Scientist: The target is the MTH538 TIR-like domain from the Bacteroidota/Chlorobiota group: MANRKNVFLSHHSVDEHQIGKLKALLGRKGYEIRNSSIDSTKPNNATSPDYIKSILRPLINWAGTFVCIIGKDTATREWVNWEIKQAHLQGKHIVGVFAHGASDADVPENLNKYGHSLVKWTGDNLINAIEGDTKWCNDDGTSRPNFSGILRSTC

The starting nanobody, numbered sequentially along its chain, is: QVQLVESGGGLVQAGGSLRLSCAASGSTSGIDLMGWYRQAPGKQRDFLAVITSDGYTDYADSVKGRFTISRDNAKNTAYLQMNSLKVEDTAVYYCAAFDLHDILKAYWGQGTQVTVSS

Computed backbone of the complex, before any changes:
Amino acid sequence: MANRKNVFLSHHSVDEHQIGKLKALLGRKGYEIRNSSIDSTKPNNATSPDYIKSILRPLINWAGTFVCIIGKDTATREWVNWEIKQAHLQGKHIVGVFAHGASDADVPENLNKYGHSLVKWTGDNLINAIEGDTKWCNDDGTSRPNFSGILRSTC
Amino acid sequence: QVQLVESGGGLVQAGGSLRLSCAASGSTSGIDLMGWYRQAPGKQRDFLAVITSDGYTDYADSVKGRFTISRDNAKNTAYLQMNSLKVEDTAVYYCAAFDLHDILKAYWGQGTQVTVSS
């Protein structure tokens, strides 16, 4: 139902420079982009789970494609996994992308469970994944084992 | 620097209706998501409704079908139409606007009291 060109970027604790490059690429290709970052280092009344969910849920609903930018920060892992589960429950196309410096050990559990594609950070990989490609790759671009019931192809 | 001003609160009988307004002013170009929350005495602030600048909405289950959020982008104003009000809707109602690049950096209004009497 949501526009395939609507992309939600989940990029908790990922380098702003890397995010900027990705947004520029997607913008040049005509994608509409919304993104959010949770800073787990600054708790306050606005950080209650229900409050944060109220912000994220409509952003995910607006998207046709949910993109998880995989970074090294484990402090936001619960939020990343919740976002992926929400995207799954809402029937969204789910794409994972390794940020520079991220590794196979950084992949969120729910991305392994529910992700449709997982690719190395290149413009072609990301665009193809958003367009429906189902490549399932390690951080080095080699094929990653598929232990889910989701159809995934080799790299 | 974004300032939010709520209006439209007051006393209403159960079954009645109210329309809340939230006008945003200042540096509003970075604001996409606007929403309504409420807080009853001794309780946490509860989510009610949110709307994106292009009209996507979400609602708490407790108000779905009774409350409608809308916005006028030219006026930087969000509205909450509240129908079929119940005594349990009594609370201070807060408007929020969010910077999507840092969702923990929200702008809040001062709140407007809504009191529903039987």
């Amino acid at each position: 139902m949501a526009n395939r060109k609507n992309v939600f970027l989940s990029h908790h604790s990922v380098d702003e420079h890397q995010i900027g490059k990705l947004k520029a690429l997607l913008g040049r290709k005509g994608y509409e982009i919304r993104n959010s970052s949770i800073d787990s280092t600054k708790p306050n009344n606005a950080t209650s789970p229900d409050y944060i969910k109220s912000i994220l849920r409509p952003l995910i609903n607006w998207a046709g494609t949910f993109v998880c930018i995989i970074g090294k920060d484990t402090a936001t892992r619960e939020w990343v996994n919740w976002e992926i589960k929400q995207a799954h429950l809402q029937g969204k196309h789910i794409v994972g992308v390794f940020a520079h410096g991220a590794s196979d050990a950084d992949v969120p559990e729910n991305l392994n469970k529910y992700g449709h594609s997982l690719v190395k950070w290149t413009g072609d990989n990301l665009i193809n994944a958003i367009e429906g490609d189902t490549k399932w790759c390690n951080d080095d671009g080699t094929s990653r084992p598929n232990f889910s019931g989701i159809l995934r192809s080799t790299c | 620097q974004v300032q939010l001003v709520e209006s439209g609160g007051g006393l209403v009988q159960a079954g009645g209706s109210l329309r809340l307004s939230c006008a945003a002013s200042g540096s509003t170009s970075g604001i996409d998501l606007m929403g309504w929350y409420r807080q009853a005495p001794g309780k946490q602030r509860d989510f009610l409704a949110v709307i994106t600048s292009d009209g996507y909405t979400d609602y708490a289950d407790s108000v779905k079908g009774r409350f409608t959020i809308s916005r006028d982008n030219a006026k930087n104003t969000a509205y909450l139409q509240m129908n079929s009000l119940k005594v349990e809707d009594t609370a201070v109602y807060y408007c929020a606007a969010f910077d999507l690049h840092d969702i923990l950096k929200a702008y809040w209004g001062q709140g407007t009291q809504v009191t529903v009497s039987s």

Colleague: Every structure and outcome here is computed by a prediction model, not measured.

Scientist: The binder's Asp54, in CDR2, forms a salt bridge with target Arg34 and a hydrogen bond with target Trp62. Would you expect D54E to help engagement?

Colleague: No, it should hinder engagement. Glutamate keeps the charge and adds reach, but the variant cannot be placed reliably on the target, so there are no contacts to explain why. We keep the starting design.

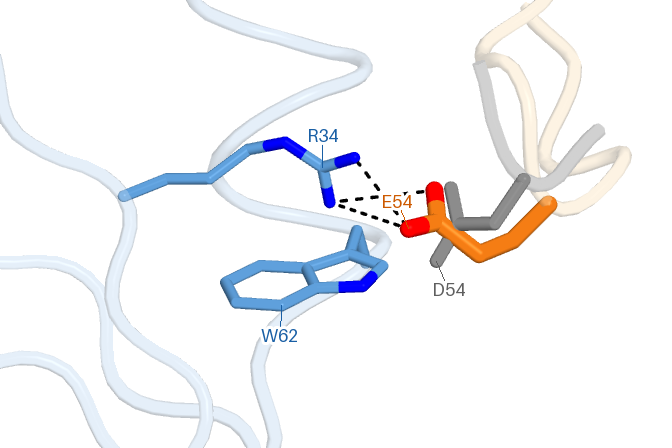
D54E near target Arg34 and Trp62, with the old side chain gray, the new one orange and target residues blue. Only one of the repeated predictions is pictured each time, with dashes for its possible hydrogen bonds; the text follows the consensus of the predictions, so the two can differ.

Scientist: In CDR3, Phe98 rests against target Tyr51 and Ile55, while His101 only grazes target Lys23, Asn35 and Ser37. Might F98H/H101N bind more poorly?

Colleague: No, it should bind better, and both swaps carry forward. The binder shifts, His98 retains target Ile55, and the backbones of Asn101 and Leu100 hydrogen-bond to target Asn35 and Lys23, respectively. That anchoring may outweigh hydrogen bonds lost to target Ser54 and Trp62, though neither swap can be credited alone.

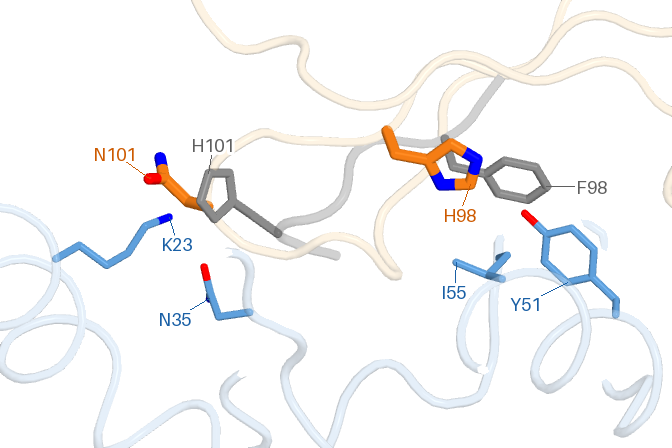
F98H/H101N with target Lys23, Asn35, Tyr51 and Ile55.

Scientist: Thr52 in CDR2 touches target Arg34. Asp54 bridges to that arginine but sits near the like charge of target Glu32, and Leu100 has its backbone bond. What's your estimate for T52L/D54E/L100V?

Colleague: It strengthens binding, by this estimate, so all three stay. Leu52 contacts both Arg34 and Trp62 on the target, and Val100 keeps the backbone bond. Glu54 holds the salt bridge and bonds to Trp62, without the close approach to Glu32. Since D54E hurt on its own earlier, its effect probably depends on its surroundings.

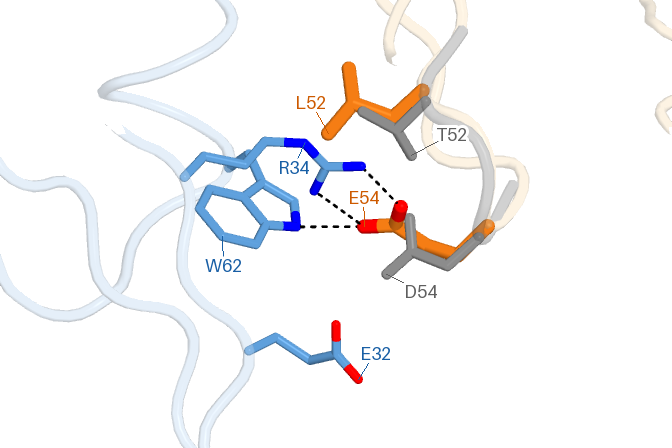
T52L/D54E with target Glu32, Arg34 and Trp62.

Scientist: Tyr56 in CDR2 hydrogen-bonds to target Asn61 and leans on target Trp62, and Asn101's backbone holds target Asn35. Does Y56F/N101R sacrifice binding strength?

Colleague: Yes, predicted strength drops against the best design so far. Phe56 touches target Pro58, Asn61 and Trp62 but has no hydroxyl to bond with. Arg101 finds no lasting partner, and Val100's backbone bond goes too. The lost hydrogen bonds may account for it.

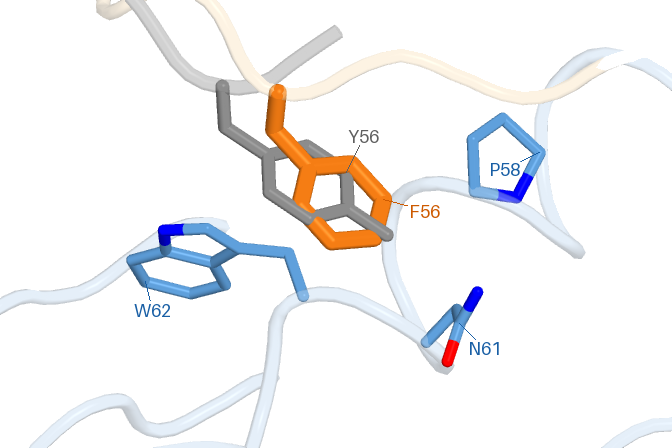
Y56F with target Pro58, Asn61 and Trp62.

Scientist: Tyr56 is back, then. Nearby, Asp58 touches target Pro58, and in CDR3 Leu104 lies against target Ser36, Ser40, Ile55 and Leu56. Should Y56R/D58Q/L104E help engagement?

Colleague: No, it should hinder it. Arg56 preserves the tyrosine's contacts and Gln58 touches target Arg57 and Pro58, but Glu104 merely brushes target Ser37. The binder shifts and loses several hydrogen bonds. Putting a charge on a partly hydrophobic patch is a plausible cause.

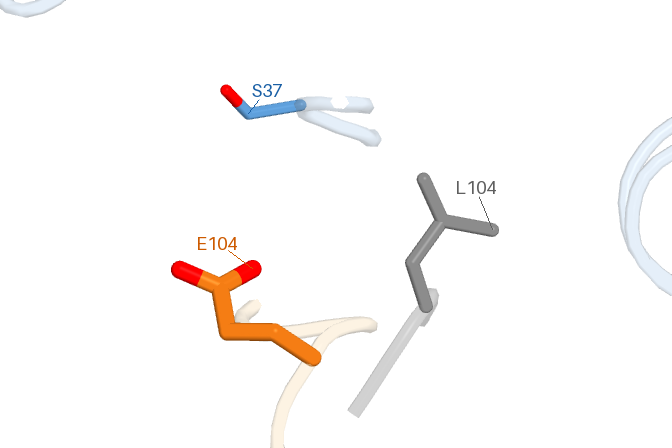
L104E near target Ser37, with the old binder laid onto the new pose.

Scientist: Leu52 contacts target Arg34 and Trp62, and Leu104 covers that patch. Asp102 in CDR3 touches target Ser36 and hydrogen-bonds to target Ser40 and the Ser37 backbone. Might L52E/D102S/L104G bind more poorly?

Colleague: Yes, much poorer binding is expected, and no trustworthy arrangement of the complex emerges. Removing two leucines and a hydrogen-bonding carboxylate probably costs too much, but their shares can't be separated.

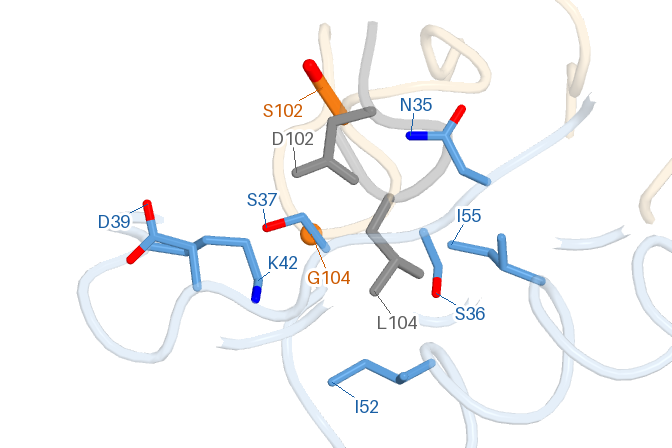
D102S/L104G with target residues including Ser36, Ser37, Ile52 and Ile55.

Scientist: Leu52 and Glu54 both engage target Arg34 and Trp62. Ile103 in CDR3 touches target Leu59 and pairs its backbone with that of target Asn35. Would L52F/E54P/I103R strengthen, weaken or preserve binding?

Colleague: It weakens it greatly, by this estimate. Phe52 reaches target Leu59 and Trp62, but Pro54 makes no stable contact, and Arg103 lands beside target Arg34. Losing a salt bridge while bringing two positive charges together is likely costly.

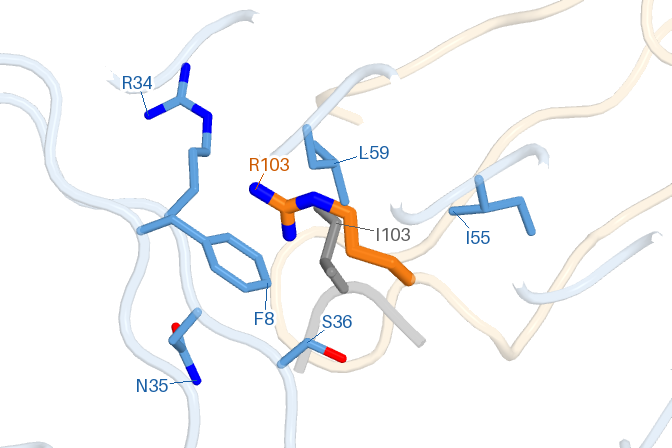
I103R with target residues including Arg34, Asn35 and Leu59.

Scientist: Ile103 still has its Leu59 contact and backbone pairing with Asn35 on the target. Does I103Y alone sacrifice strength?

Colleague: No, predicted strength improves, making this the best design so far. Tyr103 lies against target Arg34 and Leu59 and hydrogen-bonds to the arginine. The binder shifts, giving up some other hydrogen bonds, while Asp58 gains a salt bridge with target Arg57. An uncharged ring with a polar tip seems suited to this mixed charged and hydrophobic surface.

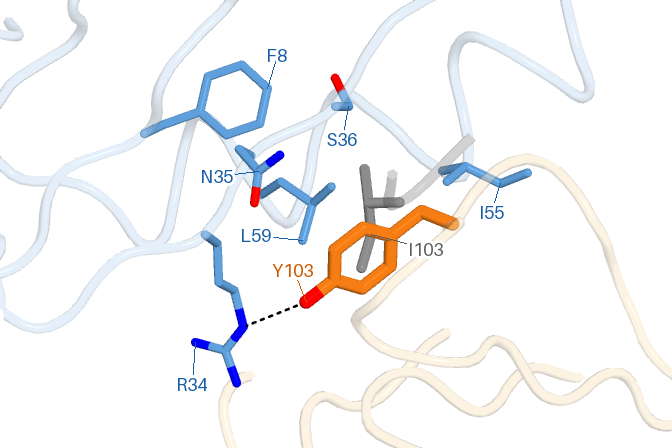
I103Y with target residues including Arg34, Ile55 and Leu59.

Scientist: Asp32 in CDR1 forms a salt bridge with target Arg34, and Tyr56 now only rests on target Trp62. Would you expect D32E/Y56W to help?

Colleague: No, it should hinder engagement severely. Glu32 keeps the bridge, and Trp56 touches target Arg57, Pro58 and Asn61, bonding to the last. However, Leu52 loses both its target partners and Ser53 its bond to Arg34. The larger side chains may disturb the fit of CDR2.

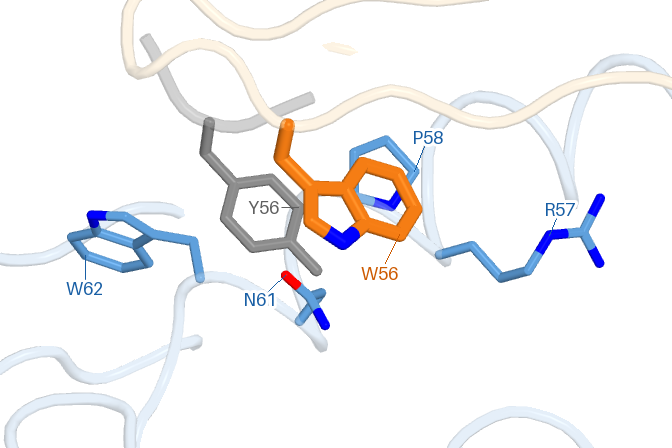
Y56W with target Arg57, Pro58, Asn61 and Trp62.

Scientist: With Tyr56 on target Trp62, and Tyr103 bonded to target Arg34 and touching Leu59, might Y56H/Y103F bind more poorly?

Colleague: Yes, poorer binding is expected. His56 contacts target Asn61 and Trp62. Phe103 keeps the tyrosine's packing and pairs its backbone with target Asn35, but loses the bond to Arg34. Since CDR3 gains other contacts, the missing hydroxyl may matter, although Y56H could contribute.

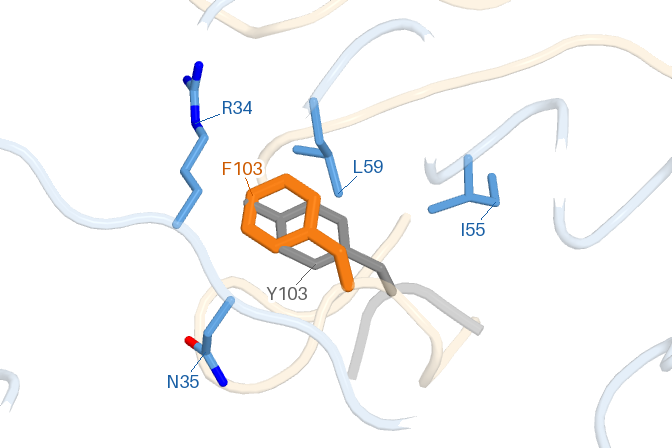
Y103F with target Arg34, Asn35, Ile55 and Leu59.

Scientist: Glu54 and Tyr103 both bond to target Arg34, and Glu54 also to target Trp62. What's your estimate for E54V/Y103W?

Colleague: It weakens binding, by this estimate. Val54 has no persistent contact, while Trp103 covers target Arg34, Ile55 and Leu59 without a hydrogen bond. Ser53 lets go of Arg34 too. Extra ring surface apparently can't replace the arginine's polar partners.

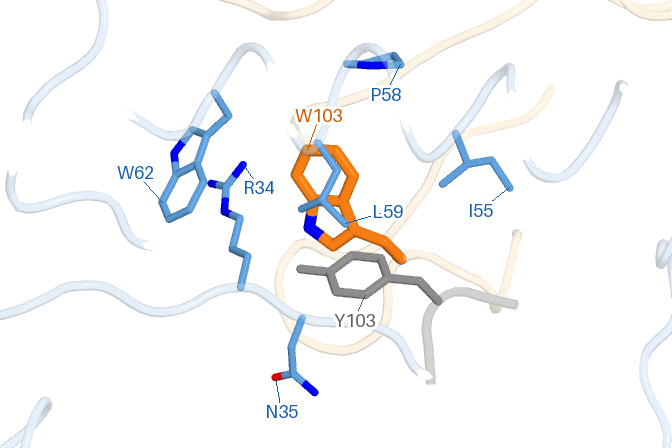
Y103W with target residues including Arg34, Ile55 and Leu59.

Scientist: Ser53 in CDR2 hydrogen-bonds to target Arg34, Tyr56 touches target Trp62, and Leu104 touches target Ile38 and Ile55. Does S53R/Y56L/L104I sacrifice strength?

Colleague: No, predicted strength improves, and all three carry forward. Leu56 fits against target Pro58, Asn61 and Trp62, while Ile104 keeps target Ile55 and adds a backbone bond to target Tyr51. Arg53 hardly meets Arg34, and Glu54 loses its Trp62 bond. The closer fit along the target's helical stretch may be responsible, but no swap is isolated.

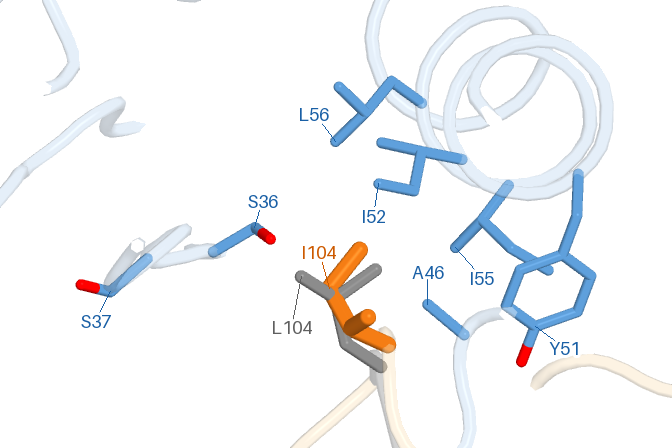
L104I with target residues including Tyr51, Ile52 and Ile55.

Scientist: Leu33 in CDR1 sits against target Ile55. Should L33P help engagement?

Colleague: No, it should hinder it badly. Pro33 makes no lasting contact. Leu52 loses target Arg34 while gaining Pro58, Leu56 loses Pro58, and Ile104's backbone bond disappears. Proline restricts the backbone, so it may distort the neighboring loops as well as removing a hydrophobic contact.

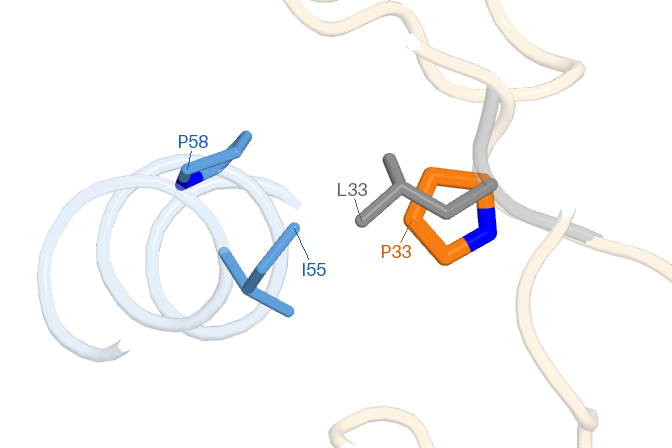
L33P with target Ile55 and Pro58.

Scientist: Arg53 skims target Arg34, Tyr103 bonds to it and touches target Leu59, and Ile104 holds target Tyr51 and Ile55. Might R53D/Y103L/I104M bind more poorly?

Colleague: Yes, far poorer binding is expected. Asp53 gains no salt bridge despite its charge. Leu103 keeps the packing and pairs with target Asn35's backbone, and Met104 spreads over target Ser36, Ser37, Ile52 and Ile55. Yet the Tyr103 bond to Arg34 and the Ile104 bond to Tyr51 are gone, and these may matter more than the additions.

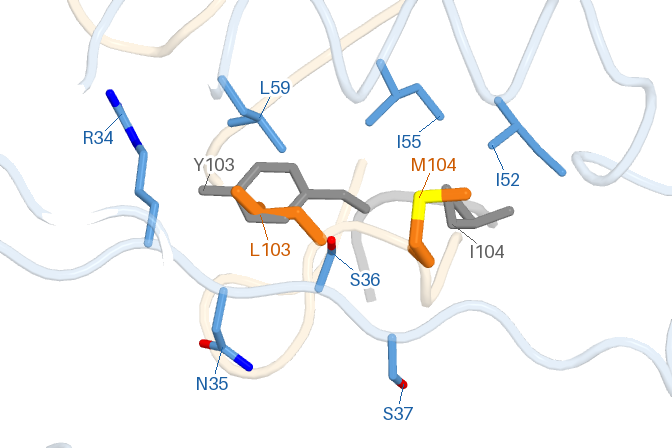
Y103L/I104M with target residues including Arg34, Asn35, Ile55 and Leu59.

Scientist: From those same Arg53 and Tyr103 contacts, would R53S/Y103R strengthen, weaken or preserve binding?

Colleague: It weakens it greatly, by this estimate. Ser53 stays marginal, while Arg103 leaves target Arg34 and Leu59 for a salt bridge with target Glu16. Ile104's backbone bond is lost as well. Serine served at 53 in earlier designs, so I suspect the arginine, which is poorly matched to a positively charged neighbor.

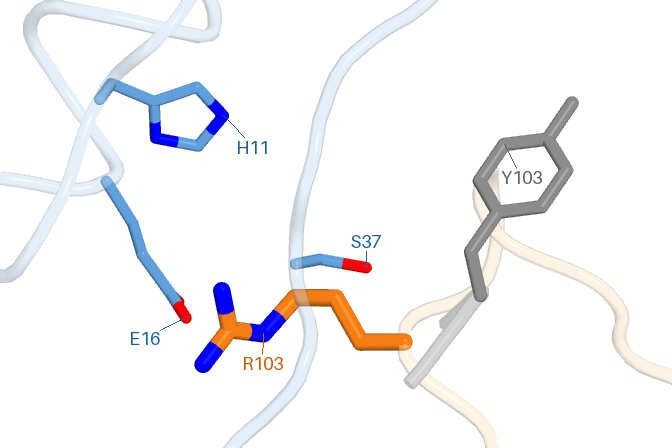
Y103R with target His11, Glu16 and Ser37, with the old binder laid onto the new pose.

Scientist: Val100 in CDR3 no longer has a consistent target contact. Does V100Y sacrifice strength?

Colleague: No, predicted strength is about the same. Tyr100 finds no stable partner either, which probably explains why the extra bulk matters little. Valine stays.

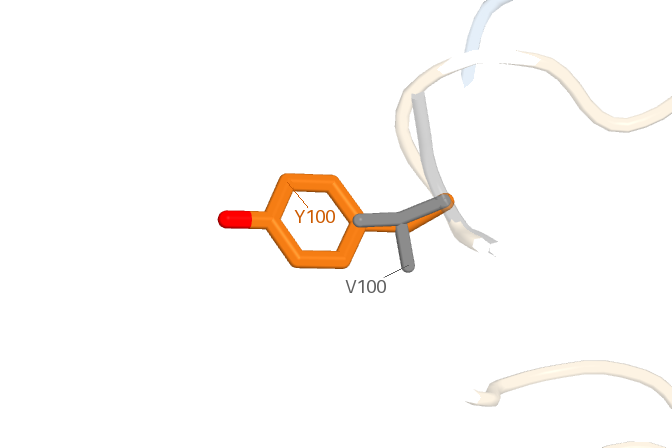
V100Y, with no target residue close enough to be drawn.

Scientist: Asp32 and Asp58 form salt bridges with target Arg34 and Arg57, respectively. Would you expect D32A/D58V to help?

Colleague: No, it should hinder engagement severely, and the binder's position becomes uncertain. Neither replacement can pair with an arginine, so the lost charges are the likely cause, though we can't tell which matters more.

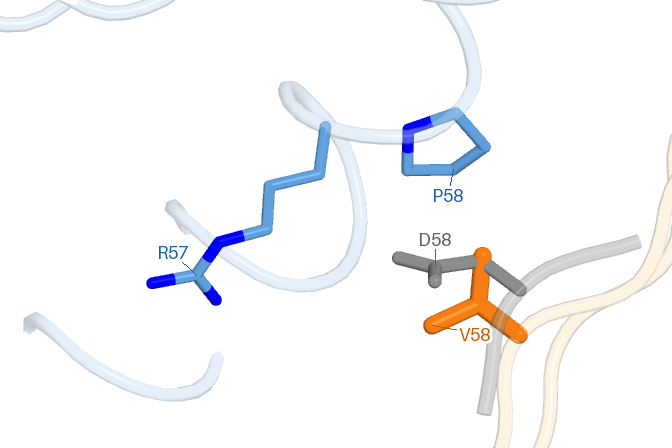
D58V with target Arg57 and Pro58.

Scientist: Which design comes out best overall?

Colleague: The one carrying T52L/S53R/D54E/Y56L/F98H/L100V/H101N/I103Y/L104I. It is predicted to bind far better than the start, with a confidently modelled interface. Its sequence is: QVQLVESGGGLVQAGGSLRLSCAASGSTSGIDLMGWYRQAPGKQRDFLAVILREGLTDYADSVKGRFTISRDNAKNTAYLQMNSLKVEDTAVYYCAAHDVNDYIKAYWGQGTQVTVSS

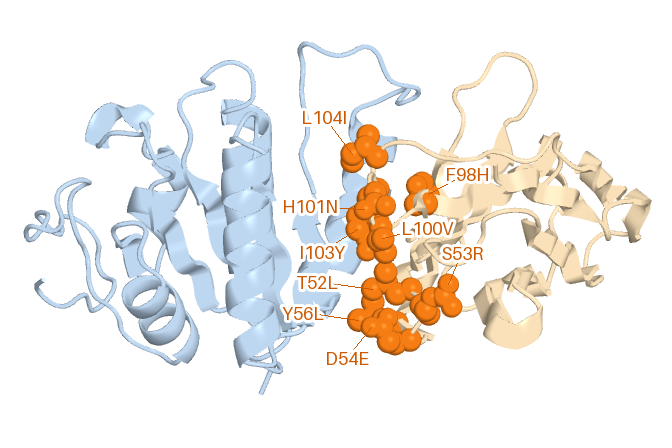
The final complex, with the target pale blue, the binder pale orange and side chains that differ from the start as orange spheres.

Scientist: So what does this target want from a binder?

Colleague: The predictions favor acidic partners for its arginines: binder Asp32 and Glu54 for Arg34, and binder Asp58 for Arg57. They also favor tyrosine at binder position 103, bonding to Arg34 while covering Leu59. That is the only gain traced to a single swap.

Along the target's helical stretch, they favor mostly hydrophobic cover. Binder Leu33, His98 and Ile104 meet Ile55, while binder Val50, Leu52 and Leu56 cover Pro58 and Trp62 between them. Framework Tyr37, Phe47 and Trp108 support the contact at target Tyr51 and Ser54, though they were never varied. Binder position 100 tolerates either valine or tyrosine.

The predictions argue against proline at binder position 33. With less certainty, because the swaps came in groups, they also argue against arginine at 103, glutamate or glycine at 104, and removing the acids that face the target's arginines.